Client: What surface does the binder cover on this target, a single-stranded DNA-binding protein from an Actinomycetes bacterium?

Consultant: Mostly strands and their connecting loops, where hydrophobic side chains lie among charged ones. All structures and outcomes here are computed, not measured.

Client: The target sequence is: MNGLNQFVLLGNLSRDPEIKYTNEGLAITDLRIAVNKRWRDKDGNENENVDFFNVTAWNRLAENCAGKLKKGDRVIISGRLNHRSFDTKDGKKINIMNIVADVVAPSLEFSLPDLSSENNALSESADSEVRLD

The starting minibinder, our first template, is: GPSNILSREEYVEWMFRILAEQIREQAREQGLTDDQPVEAARQLVDALARDAGVDPASFSDDQVRRIALGQ

Predicted complex (target, then binder):
């Protein structure tokens, strides 16, 4: 029987991607993603929490992320969660999760006002610059 | 640039530092003592080292302790 290992998150880069290479030439990029949650408790108070996730991208995906994404960009990431478990002497368990990205996509949820306005403005500016010449 | 090139040992340390935050968070949540997070951190870096073909002994106990405790 086959299981399923798929991890999905939507959030914003909390910093510019950092790309590194091994001596063997493998590209690796660490993506730090802030995932905000807001809720109203039973007393009517608004609450907010931010969880941070480190996501590893490899090879061509690593290079594309580092070359195309910046701090603040909103992305959806689909990937795999690798889990390791370690026992302490007292029988407590420590769980380590490493997220490896399979897909990273920019989110159009909010439309990038500067990019979207700039794209429209660039089209209009191109026409206007021709006329103004 | 060239400053982004890591030896295998430097790669293992880099990954270990990233993942060690999870050890610290769980230590706080579970009320673990200093030795317990360090034990888990040693196991983590040894596993990362083996996966990368690095001798685990390259990571001294003092280095592991500092990273495990965020020092």
């Amino acid at each position: 029987m086959n299981g399923l290992n798929q991890f999905v998150l939507l959030g914003n880069l909390s910093r510019d991607p950092e790309i590194k290479y091994t001596n063997e030439g493998l590209a690796i990029t660490d993506l730090r993603i802030a995932v905000n949650k807001r809720w109203r408790d039973k007393d009517g108070n608004e609450n907010e929490n931010v969880d941070f996730f480190n996501v590893t991208a490899w090879n061509r995906l690593a290079e594309n992320c580092a070359g195309k994404l910046k701090k603040g960009d909103r992305v959806i990431i689909s990937g795999r969660l690798n889990h390791r478990s370690f026992d302490t002497k007292d029988g407590k368990k420590i769980n380590i999760m490493n997220i490896v990205a399979d897909v990273v996509a920019p989110s159009l949820e909010f439309s990038l006002p500067d990019l979207s306005s700039e794209n429209n403005a660039l089209s209009e500016s191109a026409d206007s610059e021709v006329r103004l010449d | 640039g060239p400053s982004n090139i890591l030896s295998r040992e430097e790669y293992v340390e880099w990954m270990f530092r990233i993942l060690a935050e999870q050890i610290r968070e769980q230590a706080r949540e579970q009320g673990l003592t200093d030795d317990q997070p360090v034990e888990a951190a040693r196991q983590l870096v040894d596993a990362l080292a083996r996966d990368a073909g690095v001798d685990p002994a390259s990571f001294s106990d003092d280095q592991v302790r500092r990273i495990a405790l965020g020092q």

The first round mutates binder tyrosine 11 to glutamate, glutamine 26 to tyrosine, leucine 44 to isoleucine and alanine 47 to serine. Is this a gain-of-binding variant?

Consultant: No, predicted binding falls sharply, and no reliable pose emerges. Binder Tyr11 originally rests against target Ile28 and Trp58. A charge may suit that greasy patch poorly, but any of the mutations could be responsible.

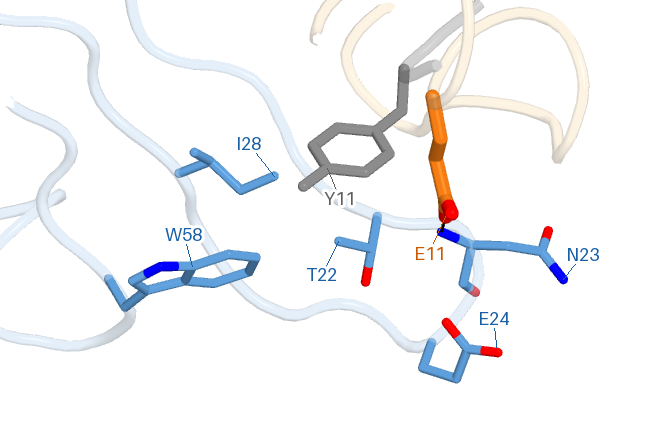
Tyrosine 11 to glutamate near target Ile28 and Trp58, with the old side chain gray, the new one orange and target residues blue. Dashes in these pictures mark polar contacts in a single prediction; some don't hold up in repeat predictions, and the text doesn't count them.

Client: Does tyrosine 11 to isoleucine represent an improvement?

Consultant: Yes, a predicted improvement, and it becomes the template. Ile11 keeps the contact with target Ile28 and gives up Trp58, while binder Glu21 gains a salt bridge to target Arg32. A compact hydrophobic side chain may let the first helix settle better.

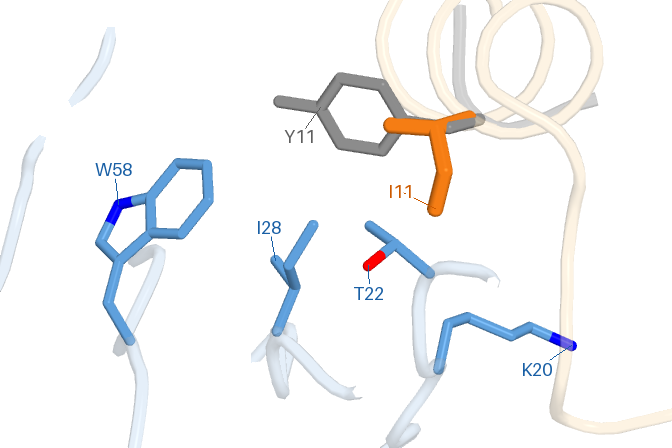
Tyrosine 11 to isoleucine, with target Lys20, Thr22, Ile28 and Trp58.

Client: With methionine 15 to arginine, is binding tightened or loosened?

Consultant: Tightened, by the look of the prediction, so it is carried forward. The methionine has no steady target contact, and the arginine only grazes target Trp58 and Asn98. A distant salt bridge forms between binder Glu39 and target Lys89, but the local contacts hardly explain the gain.

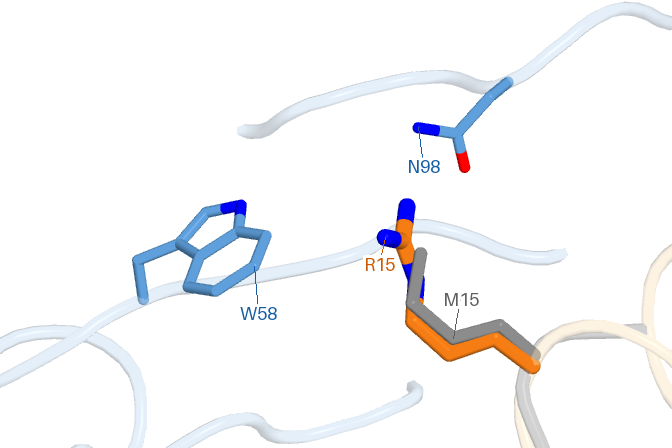
Methionine 15 to arginine, with target Trp58 and Asn98.

Client: Explain briefly how alanine 40 to valine changes binding.

Consultant: It leaves predicted binding about as is, so the template stays. In the second helix, valine adds target Phe86 to alanine's contact with Ile94. Losing that Glu39 salt bridge, and binder Leu44's contact with target Ile96, may offset this.

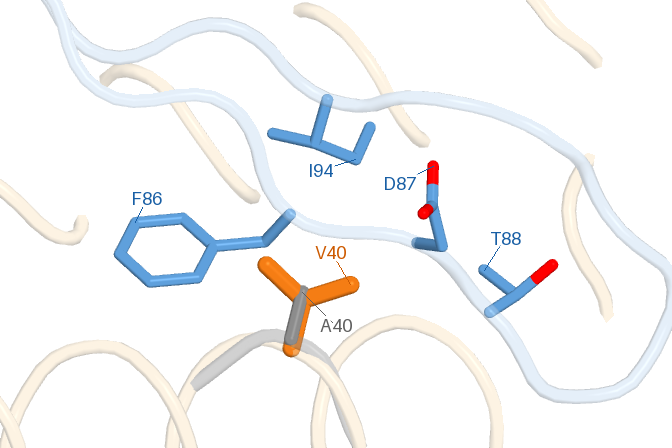
Alanine 40 to valine, with target Phe86, Asp87, Thr88 and Ile94.

Client: Should isoleucine 5 to valine, leucine 32 to methionine, alanine 40 to valine and alanine 41 to glycine together count as a gain-of-binding variant?

Consultant: Yes, it gains predicted binding, and all four enter the template. The flexible Met32, in a loop, adds target Thr88 to leucine's contacts with Lys92 and Ile94. Val40 again reaches target Phe86, Val5 still meets target Asn23, and position 41 still has no steady partner. Elsewhere, binder Leu19 and Gln22 pick up target Asn54, and binder Glu21 pairs with target Arg15. No single mutation can take the credit.

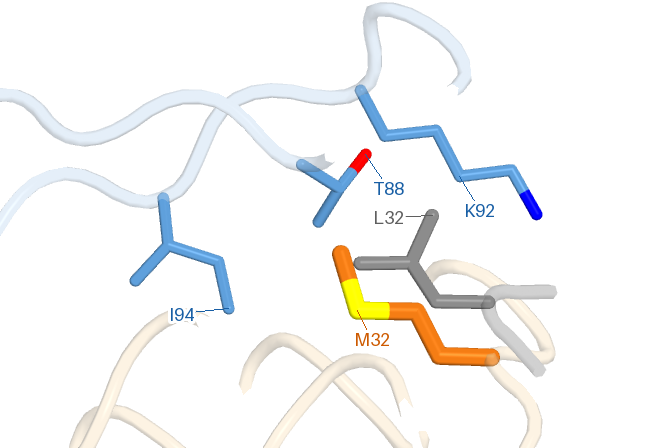
Leucine 32 to methionine, with target Thr88, Lys92 and Ile94.

Client: Is serine 7 to alanine an improvement?

Consultant: No, predicted binding is neither better nor worse, and the template stands. Either side chain only brushes target Asn23, so the hydroxyl probably contributes little.

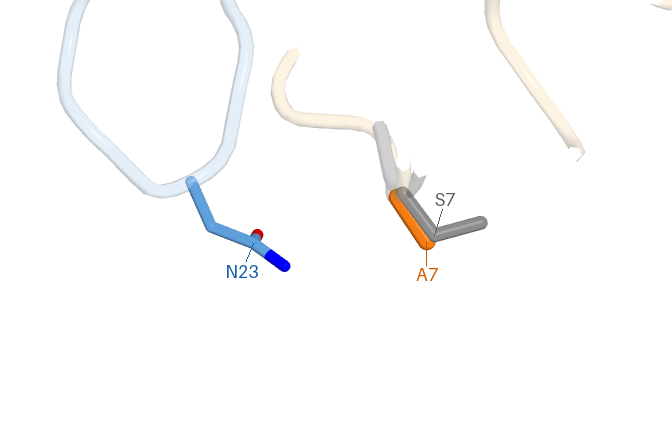
Serine 7 to alanine, with target Asn23.

Client: Do tryptophan 14 to tyrosine, glutamine 22 to arginine, glutamate 39 to asparagine and leucine 48 to isoleucine tighten or loosen binding?

Consultant: They loosen it greatly in the prediction, leaving no trustworthy pose. In the template, Trp14 covers target Lys20, Ile28 and Asp30 and hydrogen-bonds to Glu18. Binder Gln22 hydrogen-bonds to target Asn54 and the Met97 backbone. Disturbing both first-helix anchors could be costly, though neither is tested alone.

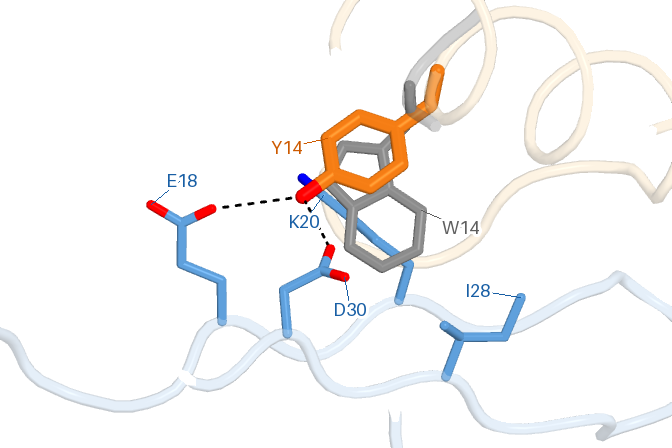
Tryptophan 14 to tyrosine, with target Glu18, Lys20, Ile28 and Asp30.

Client: What does serine 58 to asparagine do to binding?

Consultant: Predicted binding stays much the same, as does the template. Neither residue in this loop holds a target contact. The binder's recently gained links to target Asn54 and Arg15 drop out while binder Ile18 picks up Asn54, suggesting that those links are dispensable.

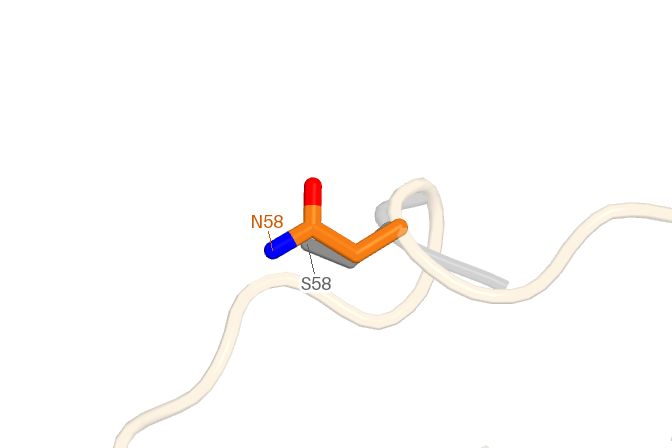
Serine 58 to asparagine, with no target residue close enough to draw.

Client: Is glutamine 43 to tryptophan a gain-of-binding variant?

Consultant: No, it is predicted to be neutral and is not kept. Glutamine touches target Phe86 and hydrogen-bonds to the Asp87 backbone. Tryptophan spreads across target Arg84, Ser85, Phe86 and Ile96 but loses that bond, apparently an even trade.

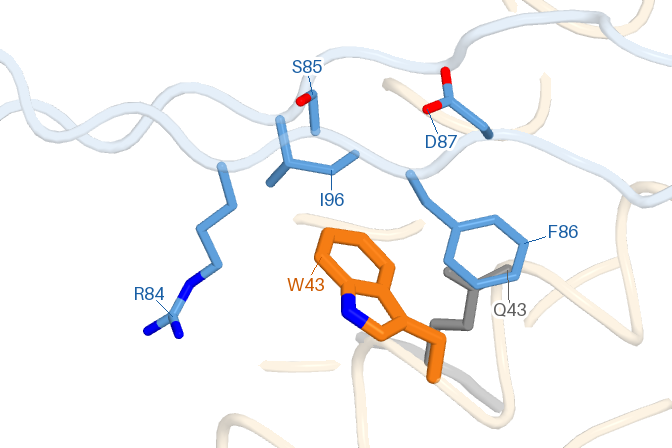
Glutamine 43 to tryptophan, with target Arg84, Ser85, Phe86, Asp87 and Ile96.

Client: Does leucine 6 to phenylalanine improve binding?

Consultant: No, the prediction is about level, so leucine stays. Both lie against target Lys20 and pair backbone to backbone with target Tyr21. A backbone bond to target Asn23 goes, at little apparent cost.

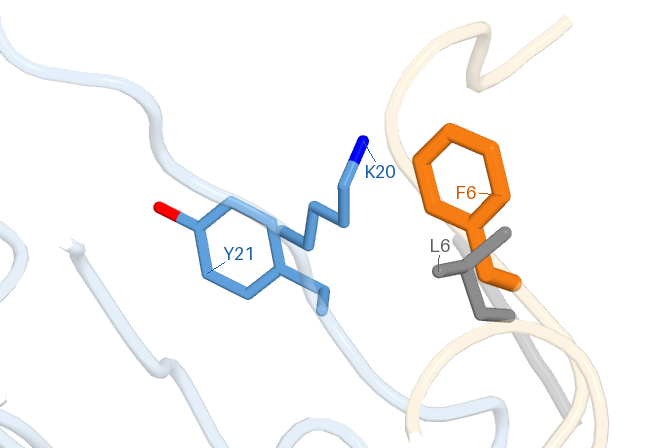
Leucine 6 to phenylalanine, with target Lys20 and Tyr21.

Client: With glutamate 21 to valine, is binding tightened or loosened?

Consultant: Seemingly neither, by the prediction, and the template is unchanged. Salt bridges to target Arg15 and Arg32 vanish, and valine finds no partner. Such pairs often add little when exposed, because water competes for the charges.

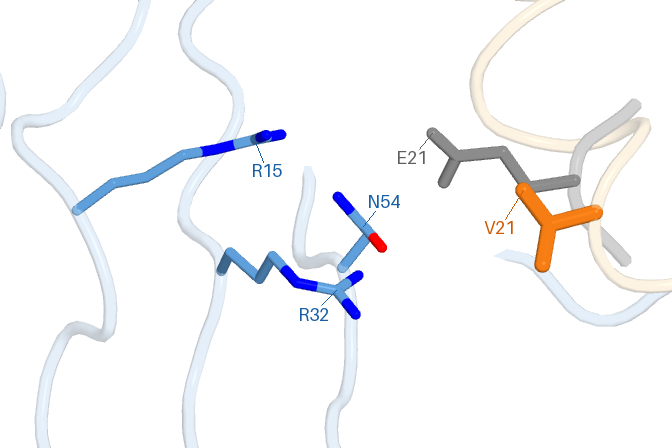
Glutamate 21 to valine, with target Arg15, Arg32 and Asn54.

Client: How do leucine 6 to tryptophan, serine 7 to glutamine, tryptophan 14 to histidine and leucine 44 to tryptophan change binding?

Consultant: They erode predicted binding severely. The smaller His14 hydrogen-bonds to target Asp30 but loses Glu18 and Ile28. Trp6 keeps target Lys20, Gln7 hydrogen-bonds to target Asn23, and Trp44 adds target Arg84. Shrinking the ring at 14 is a plausible cause, though the other mutations may share the blame.

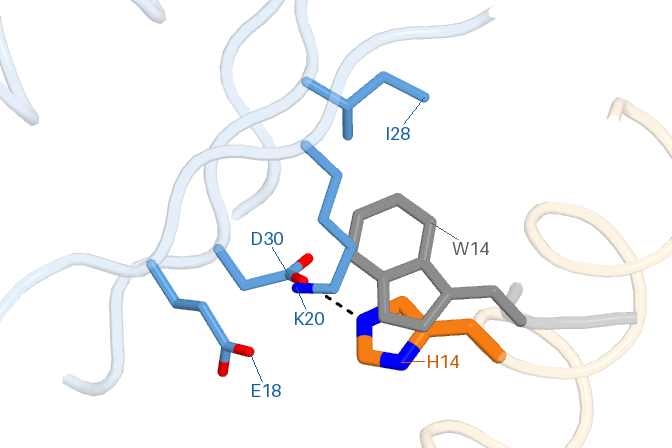
Tryptophan 14 to histidine, with target Glu18, Lys20, Ile28 and Asp30.

Client: Do valine 5 to threonine, isoleucine 11 to glutamine, glutamate 39 to proline and valine 40 to alanine make a gain-of-binding variant?

Consultant: No, it loses a great deal of predicted binding. Thr5 only skims target Asn23, and Gln11 sets a polar group against target Ile28. Pro39 loses the hydrogen bond to the target Lys89 backbone and may strain the helix. Ala40 gains a backbone bond to target Asp87 but lets go of Phe86. Their separate costs are unknown.

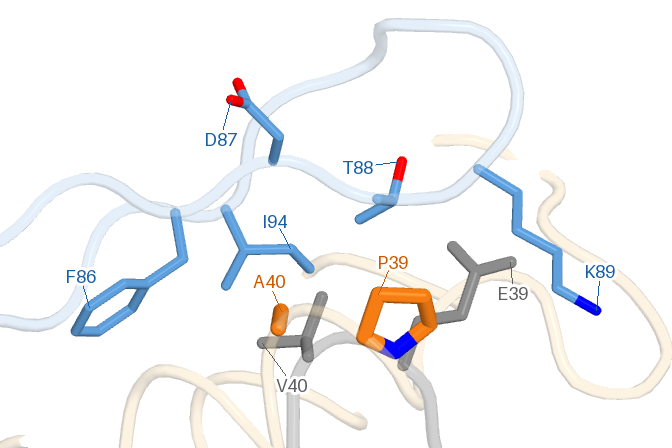
Valine 40 to alanine and glutamate 39 to proline, with target Phe86, Asp87, Thr88, Lys89 and Ile94.

Client: Are asparagine 4 to tryptophan, isoleucine 23 to alanine, glutamate 39 to serine and valine 40 to phenylalanine an improvement?

Consultant: No, a large predicted regression. Trp4 preserves the contacts with target Tyr21, but Ala23 and Phe40 no longer sit firmly on target Ile94, and Ser39 hardly reaches target Lys89. Binder Gln36 also loses target Thr88 and Asp90. Together, the changes seem to unseat the binder from this strand and loop.

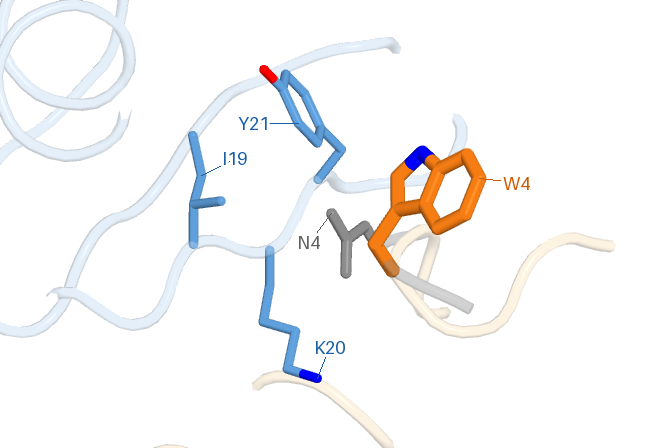
Asparagine 4 to tryptophan, with target Ile19, Lys20 and Tyr21.

Client: Does valine 40 to isoleucine tighten or loosen binding?

Consultant: Apparently neither in the prediction, so valine remains. Isoleucine keeps target Phe86 and Ile94 and adds Asp87 and Thr88. Valine probably covers the useful hydrophobic surface already.

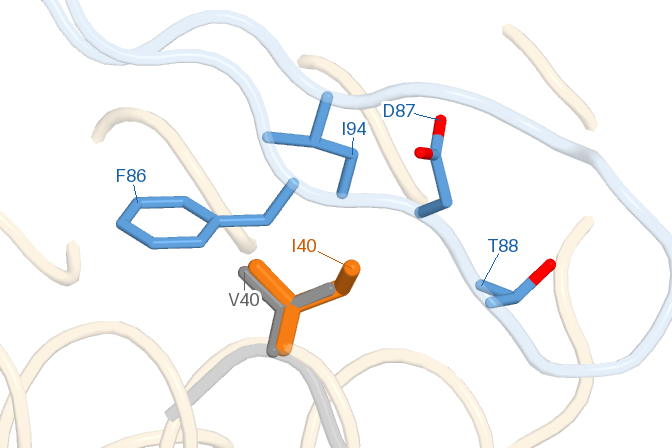
Valine 40 to isoleucine, with target Phe86, Asp87, Thr88 and Ile94.

Client: Explain how leucine 6 to glutamate changes binding.

Consultant: It leaves predicted binding essentially as is, and is not adopted. Glutamate adds a salt bridge to target Lys20 and keeps the backbone bond to Tyr21, though not to Asn23. As with phenylalanine, the backbone pairing may matter more than the side chain.

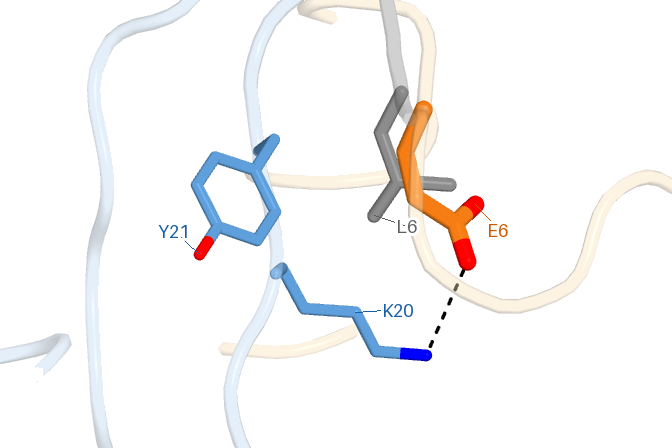
Leucine 6 to glutamate, with target Lys20 and Tyr21.

Client: Should glutamine 36 to leucine be considered a gain-of-binding variant?

Consultant: No, it loses predicted binding. Leucine still touches target Thr88 but cannot replace glutamine's hydrogen bond to Asp90. That is the likely cost, since the accompanying losses at target Asn54 and Arg15 also occur in neutral rounds.

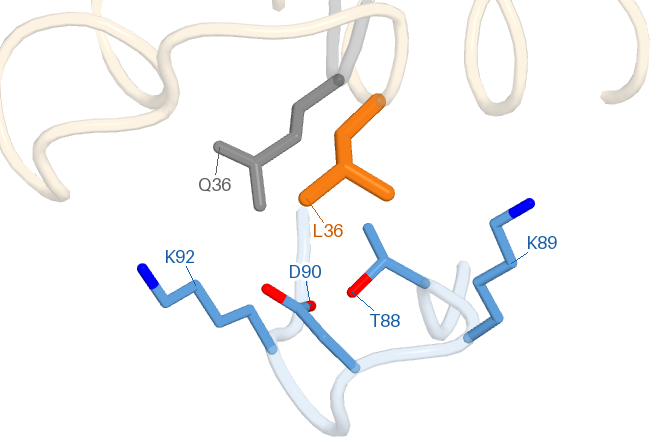
Glutamine 36 to leucine, with target Thr88, Lys89, Asp90 and Lys92.

Client: Do leucine 6 to tyrosine, tryptophan 14 to leucine, glutamate 21 to tyrosine and glutamine 22 to tryptophan improve binding?

Consultant: No, the predicted regression is steep, with no dependable pose. Positions 6 and 21 tolerate other single mutations, so suspicion falls on losing Trp14's broad ring and Gln22's hydrogen-bonding amide, though neither is isolated.

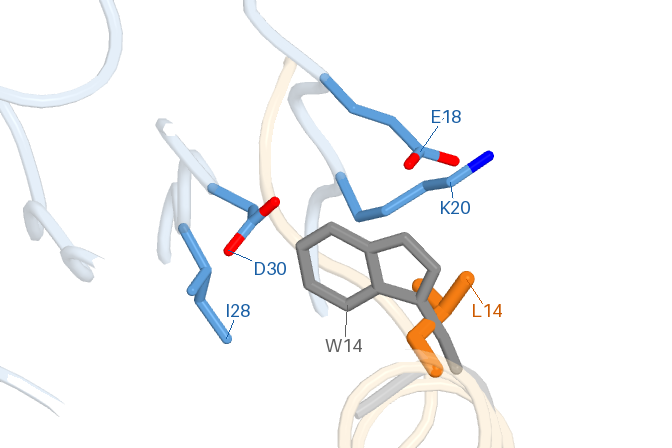
Tryptophan 14 to leucine, laid onto the earlier design's pose, with target Glu18, Lys20, Ile28 and Asp30.

Client: Which design is best overall?

Consultant: The template from the fifth round, carrying Val5, Ile11, Arg15, Met32, Val40 and Gly41. It is predicted to bind far better than the start, with a confidently modelled interface.

Its sequence is: GPSNVLSREEIVEWRFRILAEQIREQAREQGMTDDQPVEVGRQLVDALARDAGVDPASFSDDQVRRIALGQ

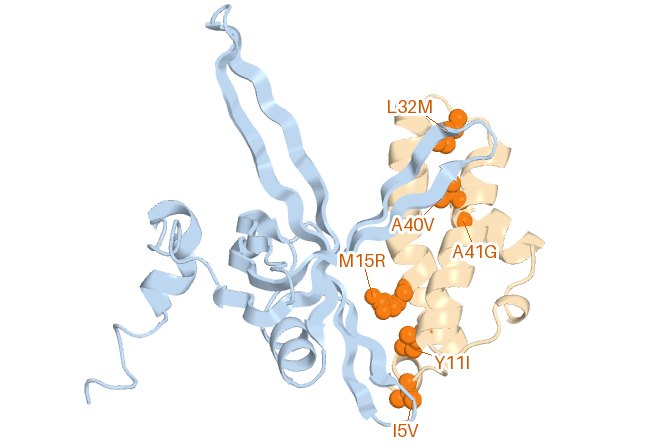
The final complex, with the target pale blue, the binder pale orange and side chains that differ from the start as orange spheres.

Client: What does this target want from a binder?

Consultant: The predictions favor two areas of grip. Around target Lys20 and Ile28, they favor compact, hydrophobic Ile11 and the broad ring of Trp14, with binder residues 4 and 6 pairing their backbones with target Tyr21. Arginine is preferred to methionine at binder position 15, for unclear reasons.

Around target Phe86, Ile94 and Ile96, they favor hydrophobic side chains at binder positions 19, 23, 32, 40 and 44, with valine or isoleucine at 40. Polar partners border this patch: binder Gln22, Gln26 and Glu39 bond to the target backbone, and Gln36 to target Asp90.

Extra bulk at 6 or 43 and salt bridges from 6 or 21 bring no clear predicted benefit. Avoid trading Gln36's hydrogen bond for a greasy side chain. Be wary, too, of polar residues at 11 and of replacing Trp14, Gln22 or Glu39, although that evidence comes only from combined mutations.